# Shaping a nanobody against a Marinobacter transcriptional regulator

The surface covered by this nanobody lay on a transcriptional regulator from Marinobacter, possibly a single domain of the protein. It joined helices and short loops, mixing charged side chains with small hydrophobic patches and exposed backbone.

Target sequence: MKVNISSVKEAGMLVRAVRKSERVRMDDLAGAAGVGYVFVSDAERGKETIQFGRFLRLLDELGIRMEFDVPESAMPIYRKLQEKGRKAAAIEEKGPASRSGI

Starting nanobody: QVQLQESGGGLVQPGGSLRLSCTASESNIIVFFMGWYRQISGKERELVARIRMRLPGIDYSDSVKGRFTITRDNTKNTVYLQMNSLKRGDTAVYYCNARLRSSSGNEDIWGQGTQVTVSS

Folding the sequences together gives this model.
């Protein structure tokens, strides 16, 4: 089910609701996500300054999918940025030697 | 790319039992959920059973509660579905599903499907 959220507080309430519905303890979630217990508590209470990467790890562990409803005009630019990121990753995998060509 | 290796299934009489298994094949992945969905002919794919791989938690559809049991083996990234007291209405293609993170990011991976047929 999809839920419309518009604040860190609402996101935190959703995380708490999902965790409690599955009877998952806060310390178990913290351990699985590789974060501290206090981080989970802060995230659920809607602390505005939580580290986003760690928050995403909570979502992963709980099976919460995050989707962005974005203006269509952004999509050509986003796809171009994704393409650059893929090319950069591919170059790094090949290494300098494979790029010499001679 | 991550692939799911499915086994089990087949033809069984009403009241019979079958066991499905599913394994995620990569060692450099983090698997969050594994389980089965089924597609009854002419209907949309529906959840059957799903288990959290890193946390406690199991979800069953109401139609299989008390008859089906999902279990996990985290050392092998493997799940098993014990299907007891099978009914003709359980006839479907059963798809293993895993939600995981690999070097490519977050992925939802589906198996090729396993036919389960319940008929006298």
């Amino acid at each position: 089910m999809k839920v419309n959220i518009s604040s860190v507080k609402e996101a935190g309430m959703l995380v708490r609701a999902v965790r409690k519905s599955e009877r998952v303890r806060m310390d178990d979630l913290a351990g699985a996500a590789g974060v501290g217990y206090v981080f989970v508590s802060d995230a659920e209470r809607g602390k505005e300054t939580i580290q986003f990467g760690r928050f995403l790890r909570l979502l992963d562990e709980l099976g919460i999918r995050m989707e962005f409803d974005v203006p269509e005009s952004a999509m050509p630019i986003y796809r171009k940025l994704q393409e650059k990121g893929r090319k950069a990753a591919a170059i790094e995998e090949k290494g300098p030697a494979s790029r010499s060509g001679i | 790319q991550v692939q799911l290796q499915e086994s089990g299934g087949g033809l069984v009489q009403p009241g019979g039992s079958l066991r499905l298994s599913c394994t995620a094949s990569e060692s450099n992945i983090i698997v969050f959920f594994m389980g089965w969905y089924r597609q009854i002919s002419g209907k949309e794919r529906e959840l059957v059973a799903r288990i959290r791989m890193r946390l406690p938690g199991i979800d069953y559809s109401d139609s299989v509660k008390g008859r089906f049991t999902i279990t996990r083996d985290n050392t092998k990234n493997t799940v098993y579905l014990q299907m007891n007291s099978l009914k003709r209405g359980d006839t479907a293609v059963y798809y293993c599903n895993a939600r995981l993170r690999s070097s490519s990011g977050n992925e939802d991976i589906w198996g090729q499907g396993t036919q389960v047929t319940v008929s006298s």

All structures and binding changes described here came from computation, and none was observed in an experiment. Residues are numbered sequentially along each chain, without an antibody numbering scheme.

Each round made substitutions in the nanobody's working design, the best so far, which changed only when a variant was predicted to beat it.

## CDR1 and the arginines around it

Round 1 combined Phe32→Trp and Arg52→Ser. Phe32 had rested on the target's Asp60 and Glu61, while Arg52 had formed a salt bridge with Glu22 and hydrogen bonds to the backbone of Glu61 and Leu62. The pair produced a predicted loss in binding. No reliable pose emerged, perhaps because nothing in this variant made up for the arginine's long reach.

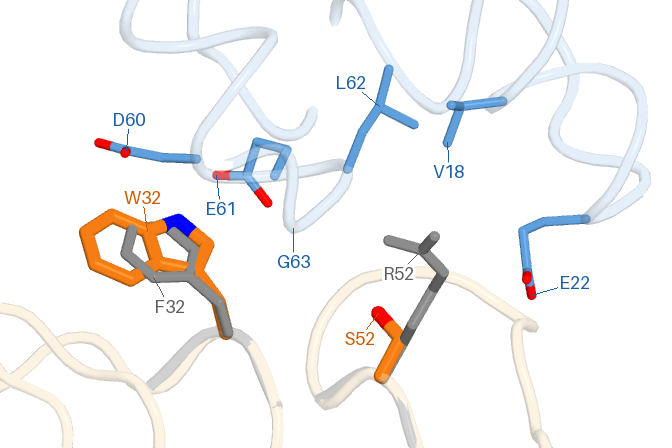
Phe32→Trp and Arg52→Ser overlaid on the earlier pose near target Glu22 and Asp60–Leu62, with old side chains gray, new ones orange and target residues blue. Dashes in these pictures mark polar contacts in a single prediction; some don't hold up in repeat predictions, and the text doesn't count them.

Round 2 paired Phe32→Trp with Phe33→Val, changing the rings that lay against the target's Asp60–Glu61 and Leu62–Gly63, respectively. This binder was predicted to bind more weakly than the working design. Its placement was uncertain, so the contacts offered no explanation.

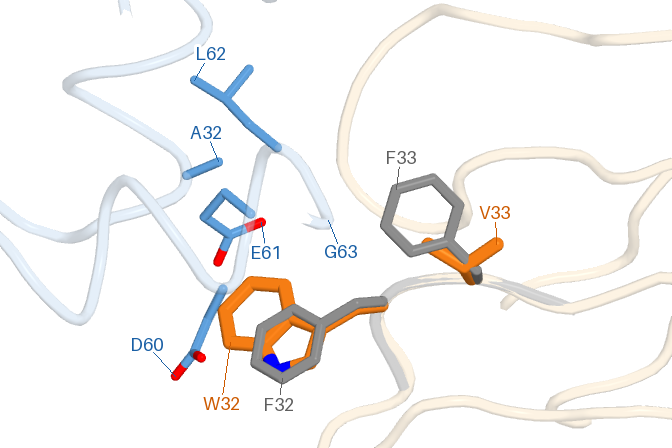
Phe32→Trp and Phe33→Val overlaid on the earlier pose beside target Asp60–Gly63.

Round 3 tried Phe33→Tyr, Gly57→Asp and Arg99→Lys. Phe33 had covered target Leu62 and Gly63, Gly57 had no steady partner, and Arg99 had bonded to the Gly63 backbone beside the like-charged Arg65. The variant engaged the target far less strongly in the model and found no dependable pose. An added acid may have suited this largely acidic site poorly.

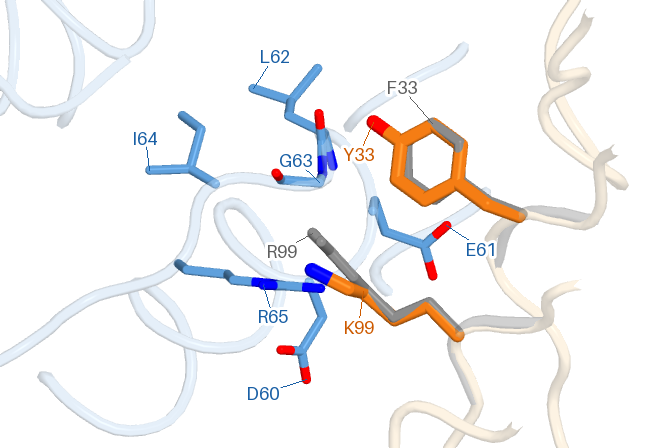
Phe33→Tyr and Arg99→Lys overlaid on the earlier pose along target Asp60–Arg65.

Round 4 introduced Phe32→Glu and Arg52→Thr, replacing the ring on target Asp60 and Glu61 and the salt bridge to Glu22. The computed result was a loss in binding, with no clear pose. Repulsion between the new glutamate and the target's acids was a plausible contributor.

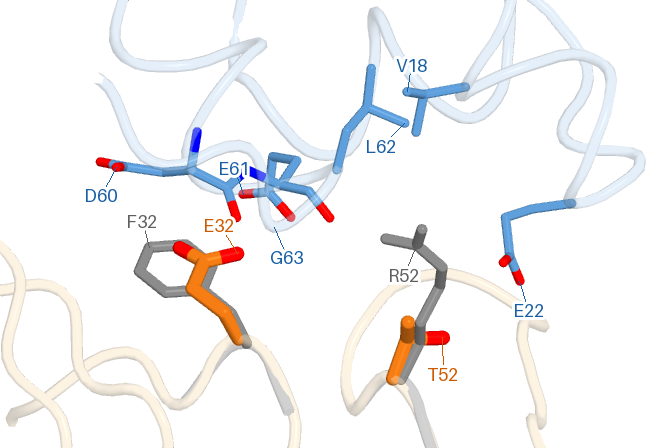
Arg52→Thr and Phe32→Glu overlaid on the earlier pose near target Glu22, Asp60 and Glu61.

Round 5 brought Arg54→Lys, Pro56→Gly and Arg99→Lys. Arg54 had paired with target Glu61 and bonded to the Ala32 backbone, Pro56 had brushed Val24 and Asp28, and Arg99 had bonded to Gly63. This binder was expected to bind far more weakly and could not be placed reliably. Lysine keeps arginine's charge but offers fewer hydrogen bonds, and glycine may have loosened CDR2.

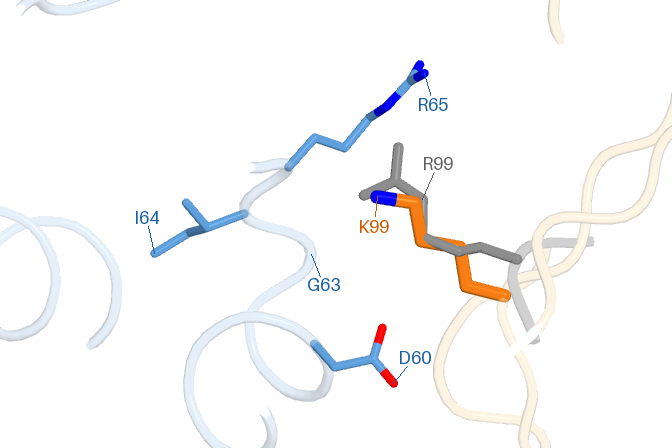
Arg99→Lys beside target Asp60, Gly63, Ile64 and Arg65.

## Facing the target's Glu22 and Gly63

Round 6 joined Phe32→Trp, at the contact with target Asp60 and Glu61, to Asp59→Tyr, at a position with no steady contact. The variant was predicted to engage the target more strongly, and it became the working design.

Trp32 extended to target Gly63, while Tyr59 only grazed Ser21 and Glu22. The nanobody's Arg50 gained a salt bridge to Glu22, Ile58 made a backbone-to-backbone hydrogen bond with it, and Pro56 settled on Asp28, although a few other contacts faded. Removing an acid near Glu22 may have let CDR2 approach, but neither substitution was tested alone.

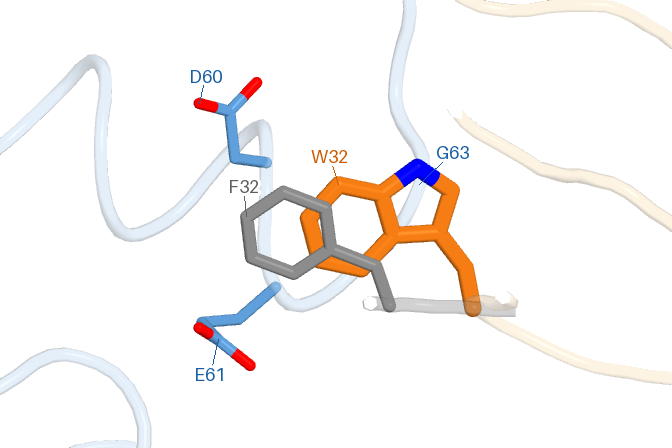
Phe32→Trp against target Asp60, Glu61 and Gly63.

Round 7 combined Phe33→Val and Arg52→Ser. Phe33 by then only skimmed target Leu62, whereas Arg52 still linked Glu22 to the Glu61–Leu62 backbone. Together they produced a large predicted loss in binding. No convincing pose remained, and shrinking both residues may have left this interface underfilled.

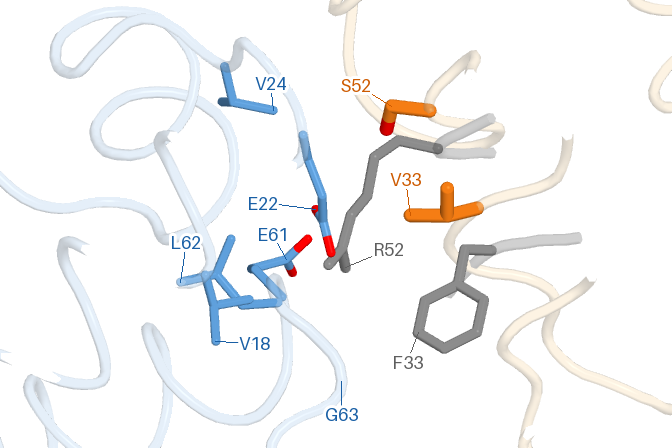
Arg52→Ser and Phe33→Val near target Glu22, Glu61, Leu62 and Gly63.

Round 8 paired Arg52→Ser with Arg99→Phe, replacing that same link and the arginine that bonded to target Gly63 near Arg65. This binder bound more weakly in the model, again without a settled pose. Any relief of charge repulsion was apparently insufficient.

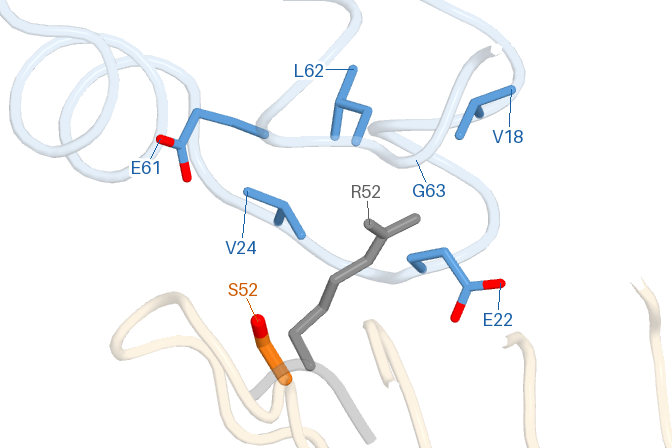
Arg52→Ser near target Glu22, Glu61 and Leu62.

Round 9 made Phe33→Val, Arg52→Ser and Arg99→Phe together, giving up their respective contacts with target Leu62, with Glu22 and the Glu61–Leu62 backbone, and with Gly63. The variant was predicted to engage the target far more strongly, and all three were carried forward.

Phe99 lay across target Gly63, Ile64 and Arg65, Val33 packed against Gly63, and Ser52 lightly touched Glu61. The nanobody's Arg50 now bonded to the Leu62 and Gly63 backbone, taking on a role much like that of Arg52. The smaller residues probably made room for this arrangement, while a neutral ring suited Arg65 better than another positive charge. Two pairs drawn from this trio had each lost ground, so the benefit depended on the combination.

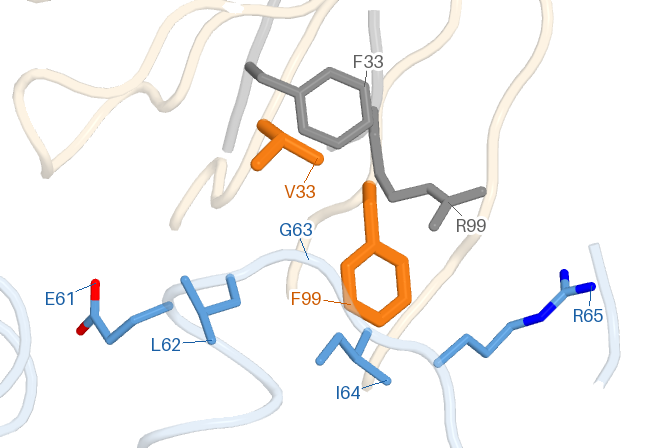
Arg99→Phe and Phe33→Val along target Glu61–Arg65.

## CDR2 and the flanking salt bridges

Round 10 tried Arg54→Leu and Asp108→Ala. Arg54 had held target Glu61 and the Ala32 backbone, and Asp108 had paired with Arg65. The substitutions produced a large computed loss in binding, leaving no trustworthy pose. Neither hydrophobic replacement could form a salt bridge, the likely cost.

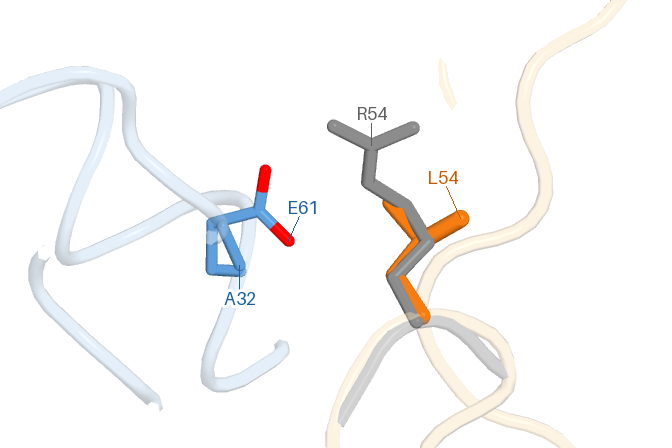
Arg54→Leu overlaid on the earlier pose beside target Ala32 and Glu61.

Round 11 tested Ser52→Val and Arg54→Tyr. Ser52 had only grazed target Glu61, with which Arg54 formed its salt bridge. This binder was predicted to bind far more weakly, and its position was unresolved. The result again suggested that Glu61 favored a positive partner, though valine may have contributed.

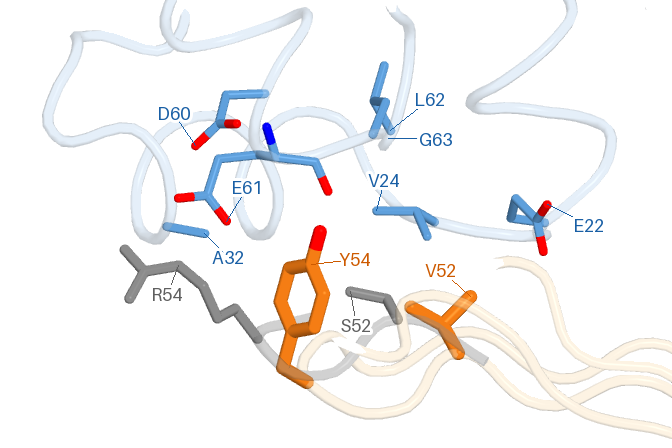
Arg54→Tyr and Ser52→Val near target Glu22, Ala32 and Glu61.

Round 12 introduced Pro56→Ala and Tyr59→Pro. Pro56 had rested on target Asp28, and Tyr59 had brushed Ser21 and Glu22. The variant engaged the target far less strongly in the prediction, with no firm pose. Removing one proline and adding another may have distorted the CDR2 backbone that met Glu22.

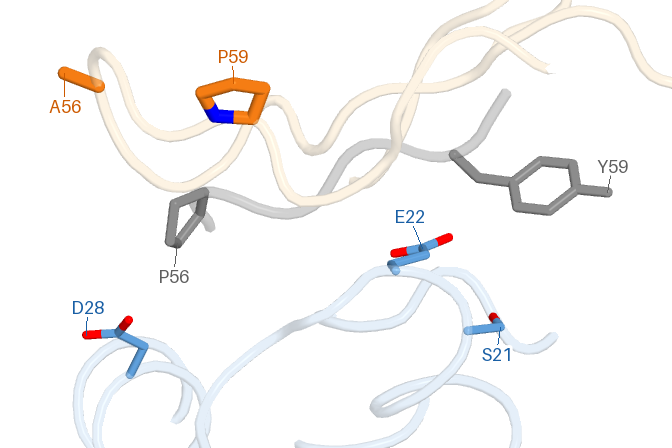
Pro56→Ala and Tyr59→Pro overlaid on the earlier pose near target Ser21, Glu22 and Asp28.

Round 13 combined Ser52→Asn, Tyr59→Val and Arg101→Phe. Ser52 had lightly touched target Glu61, Tyr59 had skimmed Ser21 and Glu22, and Arg101 had formed a salt bridge with Asp60. The trio produced a predicted loss in binding.

The pose shifted, with Asn52 bonding to target Glu22, Val59 packing on Glu22 and Arg23, and Phe101 meeting Arg65. These contacts seemingly did not repay the loss of the Asp60 salt bridge and the bond from the nanobody's Arg50 to Leu62.

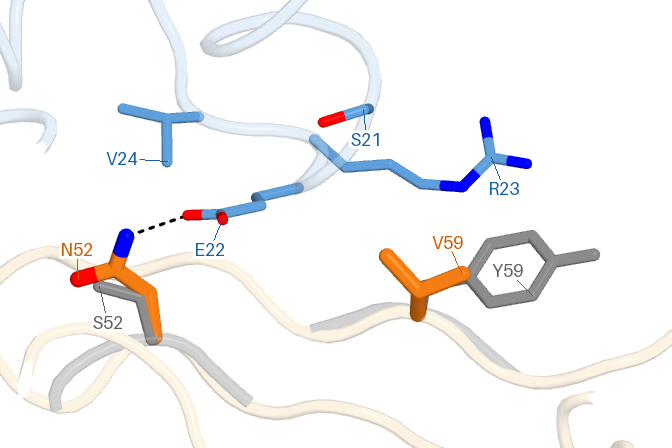
Tyr59→Val and Ser52→Asn near target Ser21–Val24, with the old binder overlaid on the new pose.

## Around the target's Val24 and Asp28

Round 14 made the reversion Trp32→Phe along with Leu55→Ile. Trp32 had lain on target Asp60 and Glu61, while Leu55 had touched Val24, Asp28, Leu29, Ala32 and Glu61. This binder was predicted to bind more strongly and became the working design.

Phe32 kept both partners, and Ile55 confined itself to target Val24, Asp28 and Leu29. The nanobody's Ser52 gained a hydrogen bond to Glu22, although its framework Lys65 came near the like-charged target Arg23. Isoleucine may have seated CDR2 better on this patch, but its effect could not be separated from the reversion.

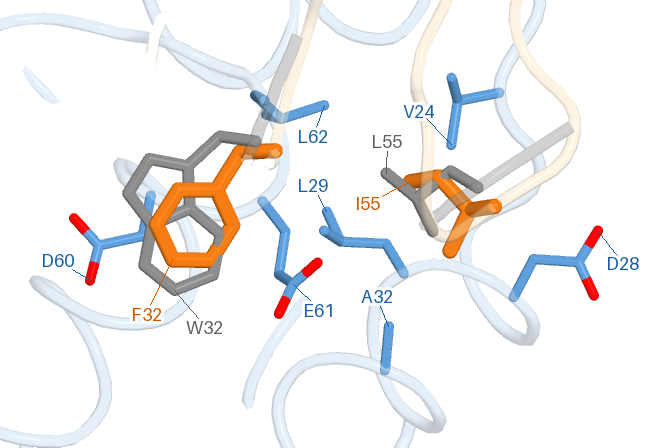
Leu55→Ile and Trp32→Phe near target Val24, Asp28, Leu29, Asp60 and Glu61.

Round 15 tried Pro56→Arg and Ile58→Phe. Pro56 had packed on target Asp28, and the Ile58 backbone had bonded to Glu22. The variant engaged the target less strongly in the model. Phe58 kept that bond and reached Arg23, but Arg56 only grazed Asp28 and its neighbors, and Ser52 lost its bond to Glu22. Proline's shape may have mattered more than an opposite charge.

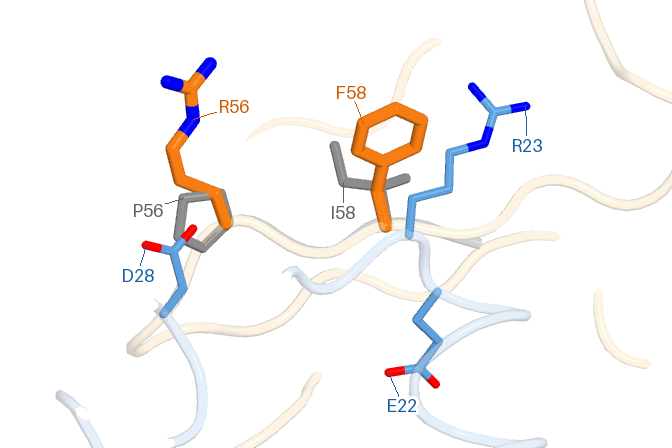
Ile58→Phe and Pro56→Arg beside target Glu22, Arg23 and Asp28.

## Along the target's Asp60–Arg65 stretch

Round 16 introduced Phe32→His, Phe99→Tyr and Asn106→Leu. Phe32 had covered target Asp60 and Glu61, Phe99 had covered Asp60, Gly63 and Arg65, and Asn106 had bonded to Asp60. They produced a large predicted loss in binding.

His32 added a hydrogen bond to target Glu61 and Tyr99 one to the Ile64 backbone, while Leu106 scarcely reached Asp60 and Ile55 left Leu29. These contacts did not readily explain so large a drop, though burying polar groups can cost more than their bonds return.

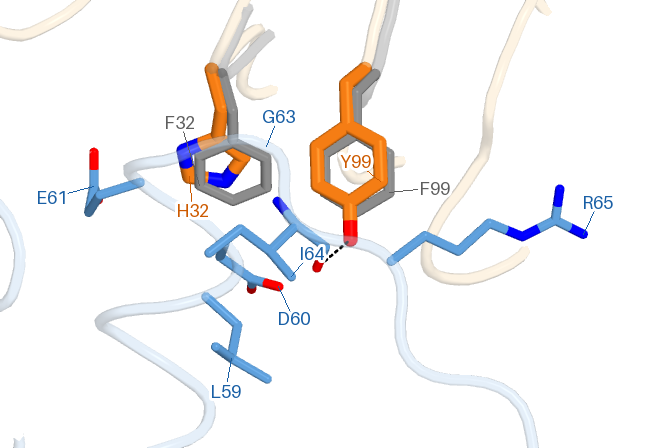
Phe99→Tyr and Phe32→His near target Asp60, Glu61, Ile64 and Arg65.

Round 17 combined Phe32→His and Asn106→Leu, both at contacts with target Asp60, with Ile55→Phe on the Val24, Asp28 and Leu29 patch. This binder was expected to bind far more weakly and had no reliable pose. The pair shared with round 16 fell under suspicion, though Phe55 may also have crowded the patch.

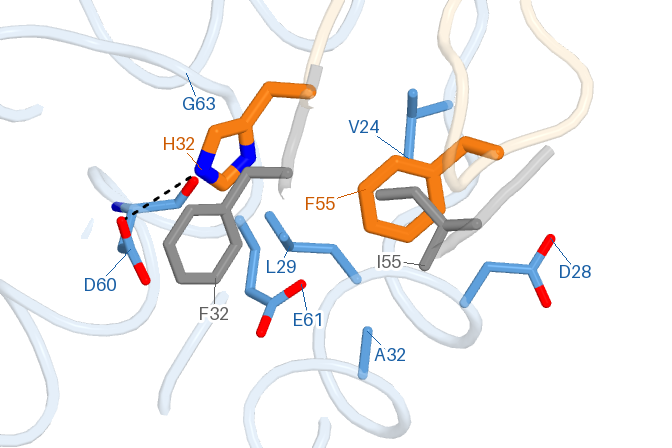
Ile55→Phe and Phe32→His near target Val24, Asp28, Leu29, Asp60 and Glu61.

Round 18 tested Arg50→Ser, Ile58→Val and Phe99→Ile. Arg50 had tied target Glu22 to the Leu62–Gly63 backbone, Ile58 had bonded to Glu22, and Phe99 had lain over Asp60, Gly63 and Arg65. The variant was predicted to engage the target far less strongly, without a definite pose. Losing both the central arginine and the flat ring probably removed too much support.

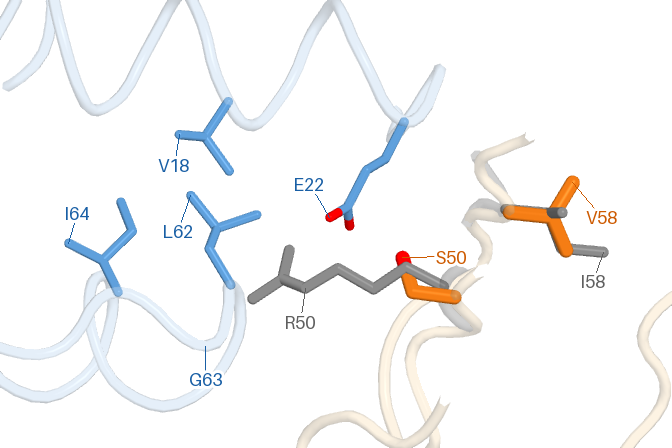
Arg50→Ser and Ile58→Val overlaid on the earlier pose near target Glu22, Leu62 and Gly63.

Round 19 brought Gly57→Trp, Tyr59→Arg and Phe99→Trp. Gly57 had brushed target Glu22 and Val24, Tyr59 had packed on Glu22, and Phe99 had spanned Asp60, Gly63 and Arg65. The set produced a large computed loss in binding.

Trp57 packed on target Glu22, Val24 and Leu62, Arg59 paired with Glu22, and Trp99 bonded to Asp60 but left Gly63. Meanwhile the nanobody's Arg50 lost its links to Glu22 and Leu62, and Ser52 lost Glu22. The newcomers appeared to displace a better network.

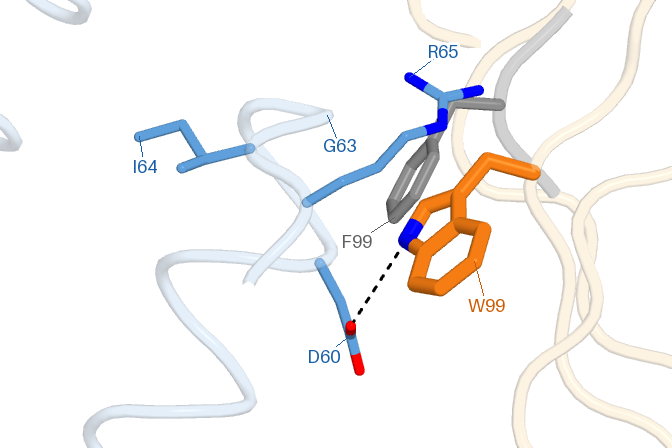
Phe99→Trp beside target Asp60, Gly63 and Arg65.

## What this target wants from a binder

The best design came from round 14 and carried Phe33→Val, Arg52→Ser, Leu55→Ile, Asp59→Tyr and Arg99→Phe. Its interface was modelled with confidence, and it was predicted to bind far more strongly than the starting nanobody.

Final nanobody: QVQLQESGGGLVQPGGSLRLSCTASESNIIVFVMGWYRQISGKERELVARISMRIPGIYYSDSVKGRFTITRDNTKNTVYLQMNSLKRGDTAVYYCNAFLRSSSGNEDIWGQGTQVTVSS

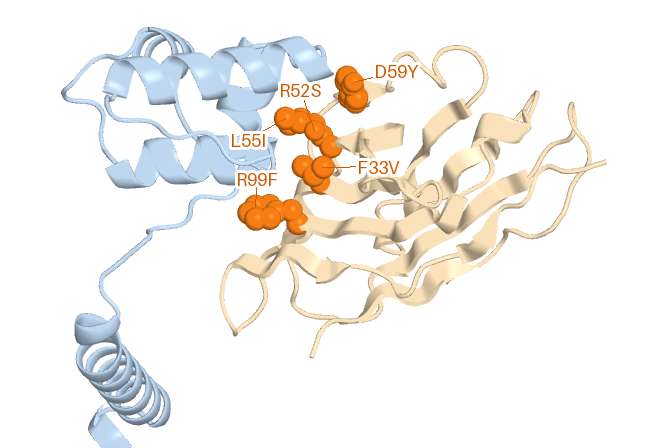
The final complex, with the target pale blue, the nanobody pale orange and side chains that differ from the start as orange spheres.

The predictions favored a central arginine at nanobody position 50, linking target Glu22 to the Leu62–Gly63 backbone, with Ser52, Tyr59 and the Ile58 backbone also meeting Glu22. Around it, the nanobody's Arg54, Arg101 and Asp108 supplied opposite charges for target Glu61, Asp60 and Arg65, and Asn106 added a hydrogen bond to Asp60.

For packing, they favored phenylalanine at nanobody positions 32 and 99, a compact isoleucine at 55 and proline at 56. Small residues at 33 and 52 paid off only together with Phe99.

The predictions disfavored variants that gave up the salt bridges at 50, 54, 101 or 108, rearranged the CDR2 prolines, or crowded target Glu22 with bulky side chains. Because every round changed several residues, these preferences applied most securely to the combinations tried.